# Fitting a nanobody to a putative ATP-dependent zinc protease domain

The site on this putative ATP-dependent zinc protease domain-containing protein mixes acidic, basic and nonpolar side chains across its strands and loops. A binder must cover the nonpolar surface without stranding the charges beside it. All structures and outcomes here come from a model's predictions, and none is a laboratory measurement.

Target sequence: MVRVIIKPFEKVRLYGKKVIEIIAKIDTGAYRSSIDKELAEELELREVGEKGFRSSLGRERRKLVKLKFELAGKLIETEVSVADRSRMKYKMIVGRRDLKGFSVKID

Starting nanobody: EVQLVESGGGLVQAGGSLRLSCAASGSISDFVAVGWYRQAPGKQRVVVASIDSEGKPFYSNSVKGRFTISRDNAKNTVYLQMNSLKPEDTAVYYCWLLSPSGKDYWGQGTQVTVSS

Here is the predicted structure of the unmutated complex.
Amino acid sequence: MVRVIIKPFEKVRLYGKKVIEIIAKIDTGAYRSSIDKELAEELELREVGEKGFRSSLGRERRKLVKLKFELAGKLIETEVSVADRSRMKYKMIVGRRDLKGFSVKID
Amino acid sequence: EVQLVESGGGLVQAGGSLRLSCAASGSISDFVAVGWYRQAPGKQRVVVASIDSEGKPFYSNSVKGRFTISRDNAKNTVYLQMNSLKPEDTAVYYCWLLSPSGKDYWGQGTQVTVSS
Repeated sequence: MVRVIIKPFEKVRLYGKKVIEIIAKIDTGAYRSSIDKELAEELELREVGEKGFRSSLGRERRKLVKLKFELAGKLIETEVSVADRSRMKYKMIVGRRDLKGFSVKID
Repeated sequence: EVQLVESGGGLVQAGGSLRLSCAASGSISDFVAVGWYRQAPGKQRVVVASIDSEGKPFYSNSVKGRFTISRDNAKNTVYLQMNSLKPEDTAVYYCWLLSPSGKDYWGQGTQVTVSS
């Protein structure tokens, strides 16, 4: 299968109650993709569960929401965690779970 | 349930033009987005162009400036005007509609073949 080359930061198109385009960070150090709480609320994404996560601040529990988005032209539907990213430059990170079929080119 | 009928595909020489149409069996005005994806042999289905409920178009980089998407809500039809066609545009083109509930609707596909 031909892999799609992407950069460490990519435009993504998010689908929920409306369509929003943002720049997401491609984060191969994260397993699961994550989206900012306010952005998830704006899109009215459907909660599908909850899961424990380890961070630099210890363990926490986060909501999981269903998200449909485009990355490099591919339509992806997945479950992403919801986190407070209000102080982060990137309101979404794309983790390894959602990067199958992609190769990240650093430069 | 929405049904989609695509038309306008075919064989064309490089530099030529085609216009694809997608007629929906019901109203498309409430859909979050409508558009076109394409799939070349051995590749993934990828976006070509889409247009949201407010009429804002989105294009892949490979087709910007050559293709124009439009929608006619009164006729429940989505159009893709394809100009300056290249052999690399050869693919099956699929009409795509995204409902407010998040459900995808896909057409059966129409073949576009661009010869050099």

Numbering runs sequentially along each chain, without an antibody scheme. At the start, the nanobody's framework residue Tyr37 hydrogen-bonds to target Glu70, and its Val47 makes a backbone hydrogen bond with target Gly73. In CDR3, Trp96 and Leu98 rest against target Tyr15, while Asp104 forms a salt bridge with target Lys68. Each mutant is compared with the incumbent, the best design so far.

## V32A, A33E and L98W

Combining V32A and A33E in CDR1 with L98W in CDR3 is predicted to impair binding severely. Val32 and Ala33 only graze the target around Tyr15 and Val19, whereas Leu98 lies against target Tyr15 and Lys68. The mutant has no reliable placement. A bulky indole might crowd the space leucine fills, but no single edit can be blamed. The starting design stays.

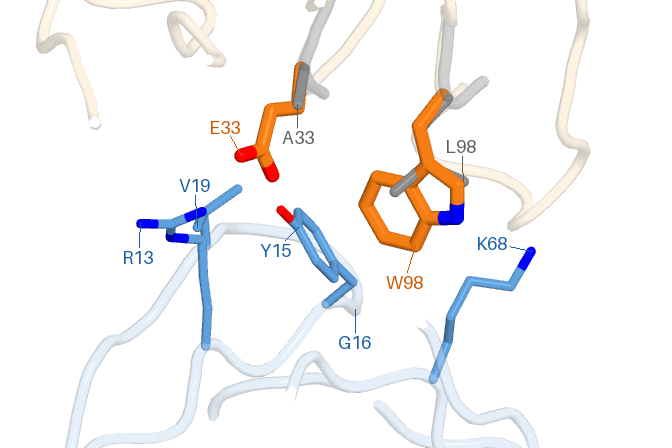
L98W and A33E laid onto the earlier pose near target Arg13, Tyr15 and Lys68, with old side chains gray, new ones orange and target residues blue. These views use one predicted model apiece and draw its polar contacts as dashes; only those that persist from model to model count as bonds in the text.

## F58R

With F58R in CDR2, the modelled interaction gets stronger. Phe58 lies against target Arg13, Val19 and Glu21. Arginine still touches the first two and forms a salt bridge with Glu21, which plausibly outweighs the like charge of Arg13. Elsewhere, the framework gains hydrogen bonds to the backbone of target Val2 and Gly101. This mutant becomes the incumbent.

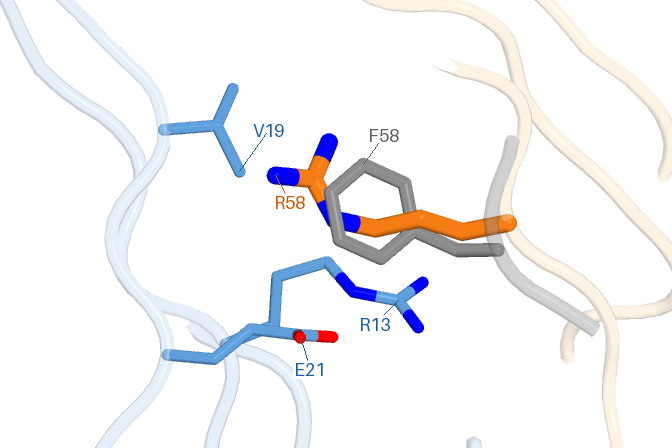
F58R beside target Arg13, Val19 and Glu21.

## D52L, R58H and D104Q

The mutant carrying D52L and R58H in CDR2 and D104Q in CDR3 is expected to be a much weaker binder. In the incumbent, Asp52 touches target Val19, while Arg58 and Asp104 pair with target Glu21 and Lys68, respectively. No dependable complex emerges. Mostly neutral histidine and uncharged glutamine would forfeit those salt bridges, a possible cause, though the edits cannot be separated. None is kept.

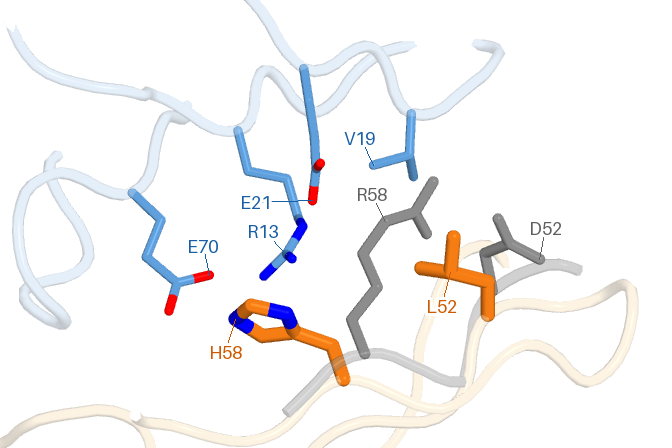
R58H and D52L near target Arg13, Val19, Glu21 and Glu70.

## D104E

Lengthening the CDR3 acid through D104E is strongly disfavored by the calculation. Like aspartate, glutamate lies against target Lys68 and forms a salt bridge with it, and the binder's Gly102 even gains a backbone hydrogen bond to that lysine. The longer side chain sits near target Glu77, another acid, but these contacts do not readily explain so large a drop. Asp104 stays.

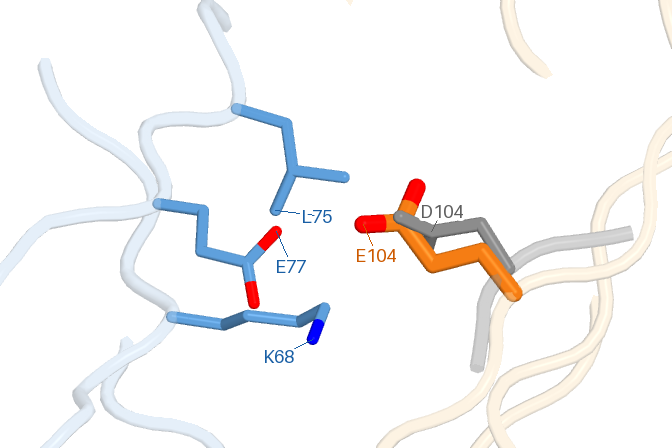
D104E with target Lys68, Leu75 and Glu77.

## R58W

R58W makes the CDR2 mutant far inferior by the score. Arg58 pairs with target Glu21 and touches target Arg13 and Val19; with tryptophan, the model finds no convincing pose. Lost charge alone seems insufficient, since the start manages with phenylalanine, so the indole's bulk may also matter. Arginine is retained.

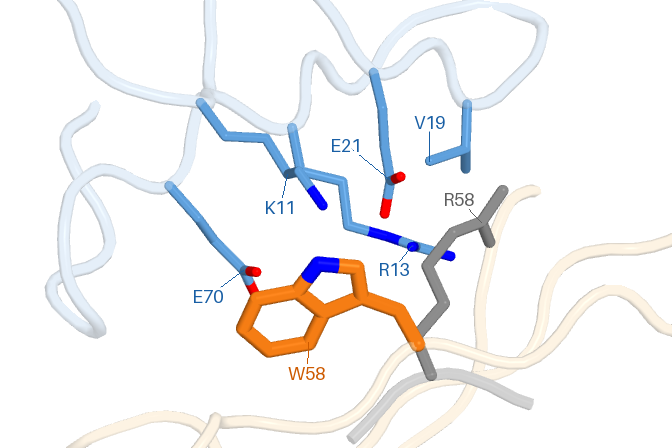
R58W among target Lys11, Arg13, Val19, Glu21 and Glu70.

## G102L

G102L, in CDR3, is predicted to improve binding. The incumbent's glycine makes only glancing contact with target Lys68 and Glu77. Leucine settles against target Tyr15 and Gly16, joining the binder's Trp96 and Leu98 around the tyrosine. Covering more of that ring with a fitting aliphatic group is the likely benefit. The edit is carried forward.

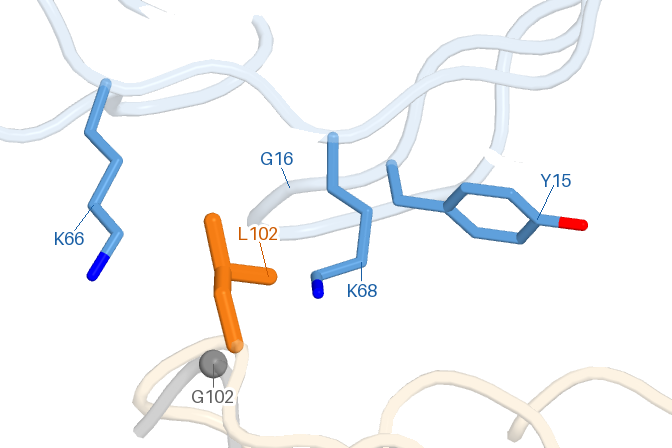
G102L near target Tyr15, Gly16 and Lys68.

## V32L, A33D and P57I

Together, V32L and A33D in CDR1 and P57I in CDR2 are favored by the calculation. Where valine merely brushes the surface, Leu32 reaches target Tyr15, Lys18 and Val19. Ala33 hardly meets target Tyr15, but Asp33 lies against it, hydrogen-bonds to it and forms a salt bridge with target Arg13. Neither residue at position 57 makes steady contact.

The binder's Arg58 also changes partners, leaving target Val19 and Glu21 for a hydrogen bond to Tyr15 and a salt bridge with Glu70. Its Asp104 stays paired with target Lys68 but no longer packs against it. Fuller packing and a new polar network could explain the gain, although credit belongs to the set. All three edits enter the incumbent.

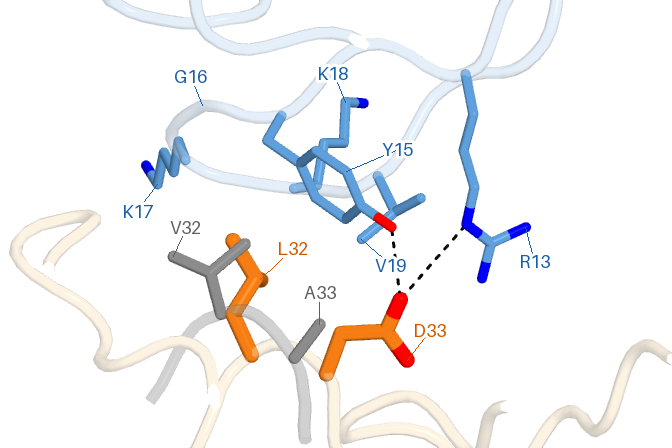
V32L and A33D facing target Arg13, Tyr15, Lys18 and Val19.

## E54D

After E54D in CDR2, the modelled interaction is essentially unchanged. Neither acid has a lasting contact with the target, so shortening the side chain presumably alters little at the interface. The incumbent keeps Glu54.

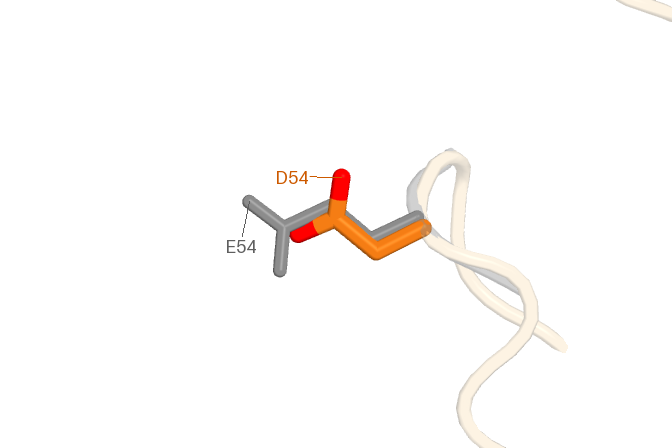
E54D, with no target residue close enough to draw.

## D30S

The CDR1 mutant D30S is about level with the incumbent by the score. Neither aspartate nor serine engages the target steadily, which suggests that this charge contributes little. The edit is not adopted.

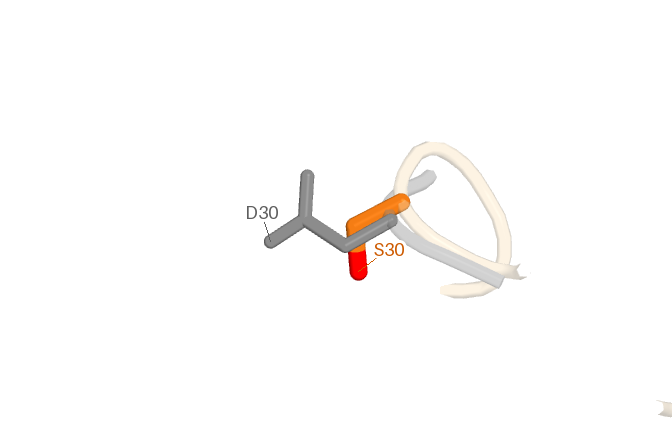
D30S, with no target residue near enough to show.

## R58F

Restoring the original CDR2 residue with R58F is predicted to impair binding greatly. Arg58 now bonds to target Tyr15 and Glu70, and phenylalanine can supply neither the hydrogen bond nor the salt bridge. The mutant cannot be placed with confidence. Because Phe58 is tolerated in the starting design, the intervening edits appear to have increased the dependence on arginine, which stays.

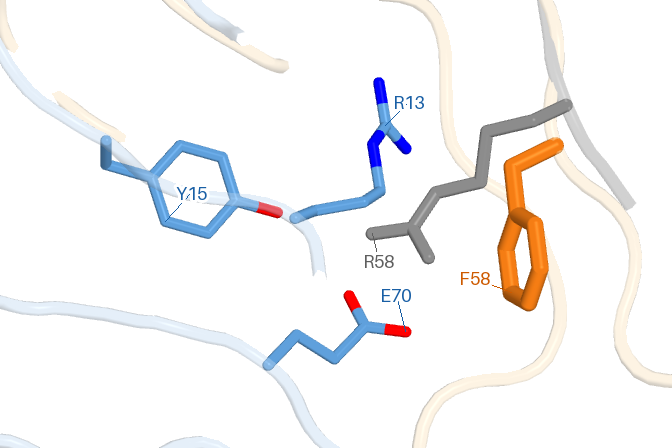
R58F beside target Arg13, Tyr15 and Glu70.

## L102Y

With L102Y in CDR3, the modelled interaction gets much weaker. Leucine's contact with target Tyr15 and Gly16 gives way to an uncertain complex. A long, rigid phenol may fit poorly where a branched aliphatic group sits well. Leu102 remains.

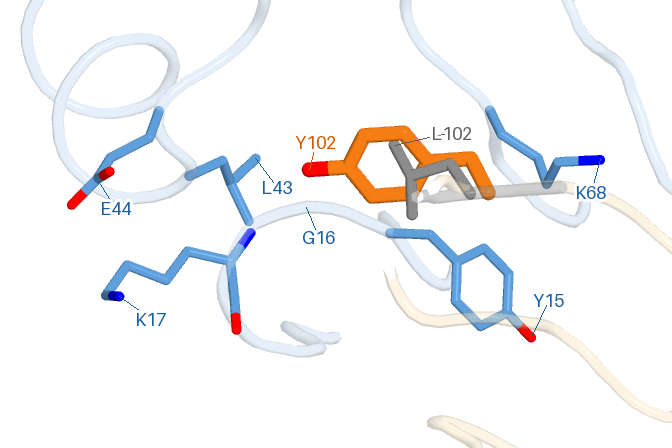
L102Y near target Tyr15, Gly16, Lys17 and Lys68.

## D33V, K56T and P100R

D33V in CDR1, K56T in CDR2 and P100R in CDR3 yield a mutant expected to bind about as well as the incumbent. Val33 still touches target Tyr15 but loses aspartate's hydrogen bond to it and the salt bridge with target Arg13. Position 56 has no steady contact either way, and Arg100 just grazes target Lys17, whereas proline has no regular partner.

Meanwhile, the binder's Arg58 gives up its hydrogen bond to target Tyr15 and regains the salt bridge with target Glu21. That may offset the losses, so Asp33's polar bonds look dispensable, at least in this combination. The incumbent stands.

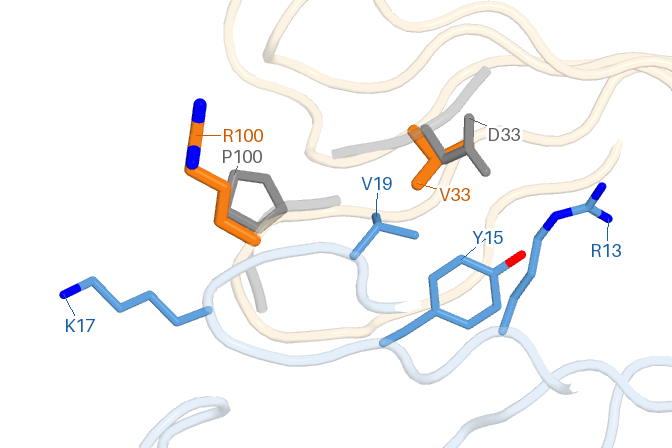
D33V and P100R with target Arg13, Tyr15, Lys17 and Val19.

## D104V

D104V in CDR3 is heavily disfavored by the calculation. Valine cannot reproduce aspartate's salt bridge with target Lys68, and no trustworthy pose results. The incumbent's Asp104 itself sits near target Glu77, so that like charge is evidently tolerable. Since glutamate also fares badly, the position seems to need both negative charge and short reach. Aspartate is kept.

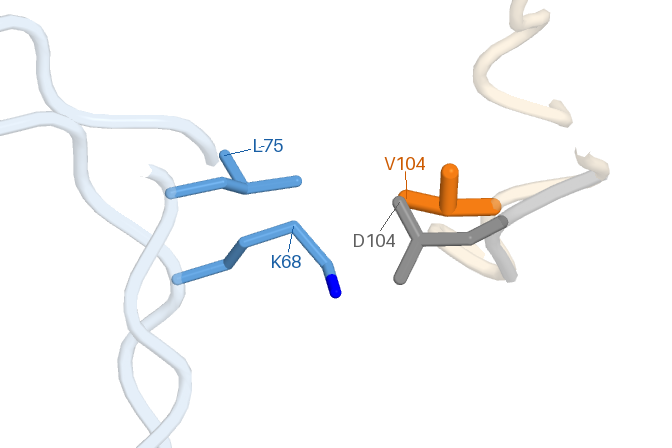
D104V laid onto the earlier pose, beside target Lys68 and Leu75.

## L32H, L98I and D104W

Pairing L32H in CDR1 with L98I and D104W in CDR3 is expected to give a far weaker binder. The edits replace leucines that flank target Tyr15 and remove the acid paired with target Lys68. The model settles on no clear binding arrangement. Given D104V, losing the aspartate could suffice, so little can be concluded about His32 or Ile98. All three are set aside.

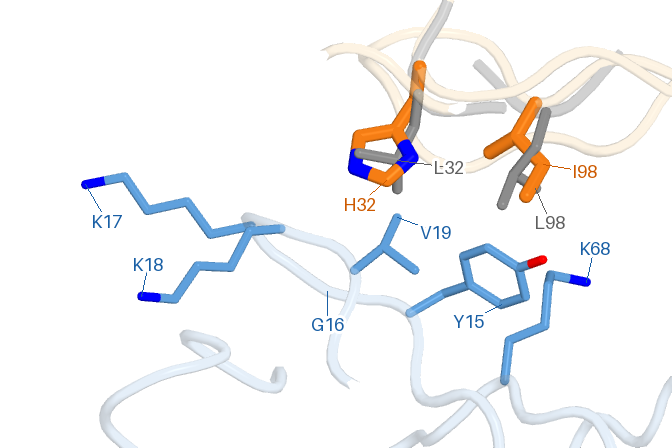
L32H and L98I laid onto the earlier pose, near target Tyr15, Lys18, Val19 and Lys68.

## R58K

The charge-preserving CDR2 edit R58K is far inferior by the score. Lysine still touches target Arg13 and pairs with target Glu70, but lacks arginine's hydrogen bond to target Tyr15. The binder's Ser50 gains a hydrogen bond to target Arg13, while its Leu32 loses its packing on target Tyr15, Lys18 and Val19. Arginine's broad guanidinium group may support a geometry that a simple amine cannot. Arg58 stays.

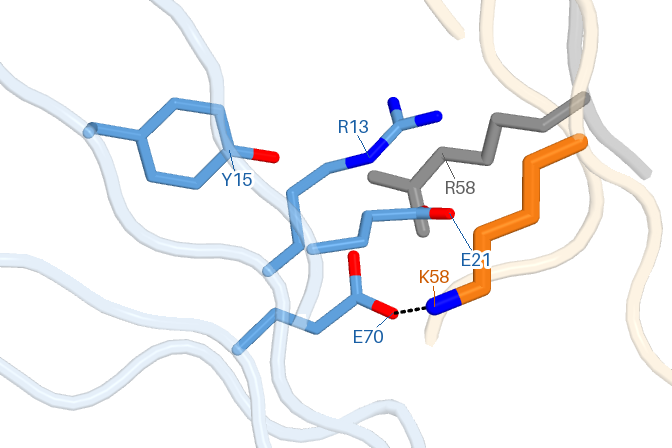
R58K with target Arg13, Tyr15, Glu21 and Glu70.

## R58W in the current background

Applied to the present incumbent, R58W is predicted to impair binding sharply. Arginine's links to target Tyr15 and Glu70 are replaced by no credible pose. As before, a bulky, uncharged ring seems ill suited to this charged part of the site. The incumbent is unchanged.

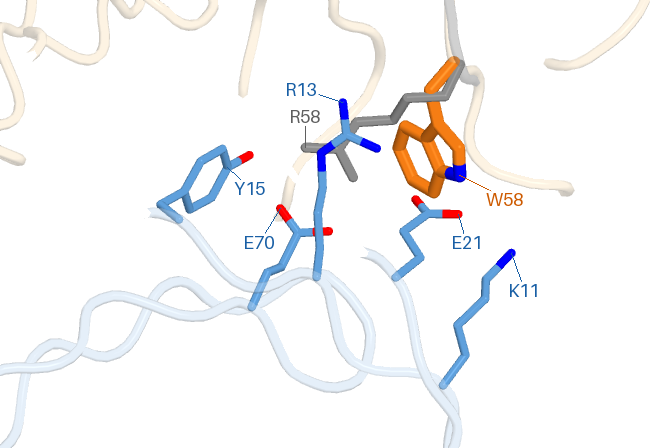
R58W laid onto the earlier pose, near target Arg13, Tyr15, Glu21 and Glu70.

## L102N

The CDR3 mutant L102N is expected to be a much weaker binder. Leucine covers target Tyr15 and Gly16, while the asparagine version has no well-defined placement. Glycine is tolerated here in earlier designs, so beyond lost packing, a polar amide may be costly to bury. Leucine is retained.

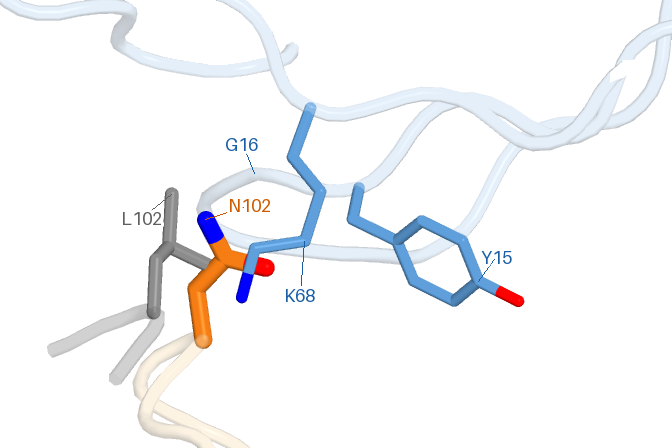
L102N beside target Tyr15, Gly16 and Lys68.

## L102F

L102F in CDR3 makes the modelled interaction far weaker. Phenylalanine touches target Tyr15 and Gly16 just as leucine does. Elsewhere, the binder's Leu32 loses contact with target Lys18, and its Gln44 loses a hydrogen bond to the backbone of target Val2 while gaining contact with target Gly101. The ring may nudge the whole nanobody, though these shifts hardly account for the size of the loss. Leu102 stays.

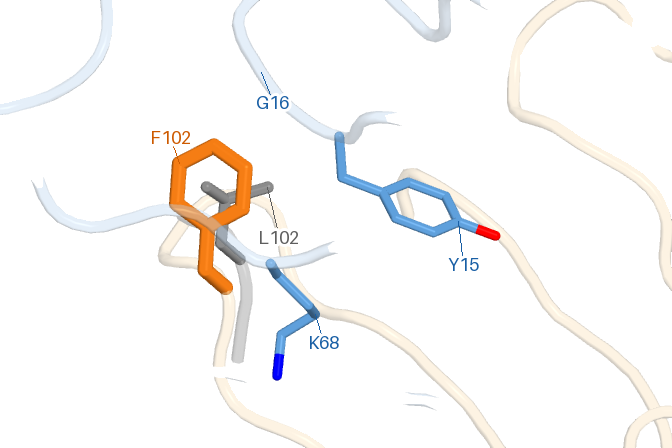
L102F with target Tyr15, Gly16 and Lys68.

## The resulting design

The best design overall carries V32L, A33D, P57I, F58R and G102L. It has a confidently modelled interface and is expected to be a much stronger binder than the start.

Final sequence: EVQLVESGGGLVQAGGSLRLSCAASGSISDFLDVGWYRQAPGKQRVVVASIDSEGKIRYSNSVKGRFTISRDNAKNTVYLQMNSLKPEDTAVYYCWLLSPSLKDYWGQGTQVTVSS

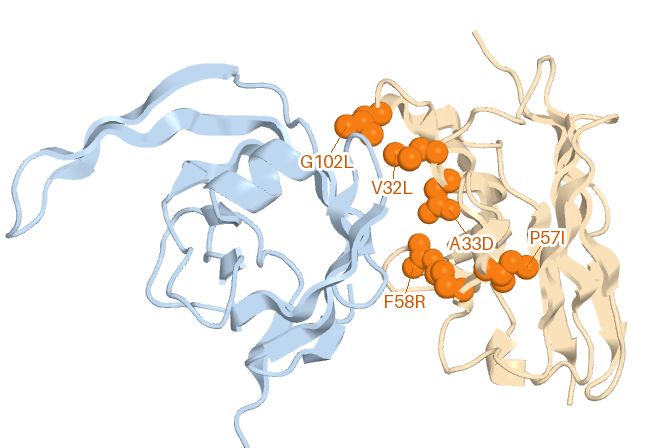
The whole final complex, with the target pale blue, the binder pale orange and side chains that differ from the start shown as orange spheres.

## What this target wants

The predictions favor a nonpolar collar around target Tyr15, formed by the binder's Leu32, Trp96, Leu98 and Leu102. Shape appears to matter as well as hydrophobicity: at position 102, leucine is preferred to glycine, and phenylalanine, tyrosine and asparagine are best avoided.

Beside that collar, they favor particular charged side chains. Binder position 58 wants arginine, which can reach target Glu21 or Glu70, over lysine or an aromatic ring. Position 104 wants aspartate against target Lys68, with neither glutamate nor valine an adequate substitute. Asp33 complements target Arg13 but seems replaceable, and the edits tried at positions 30 and 54 make little difference.

The framework completes the modelled interface, with Tyr37 bonding to target Glu70, Val47 to target Gly73, and Gly42 and Gln44 to the backbone of target Val2. These positions are never edited, so their preferences remain open. Overall, the predictions favor keeping that framework contact, enclosing target Tyr15 with well-fitting nonpolar groups, and treating even conservative swaps at binder positions 58, 102 and 104 with caution.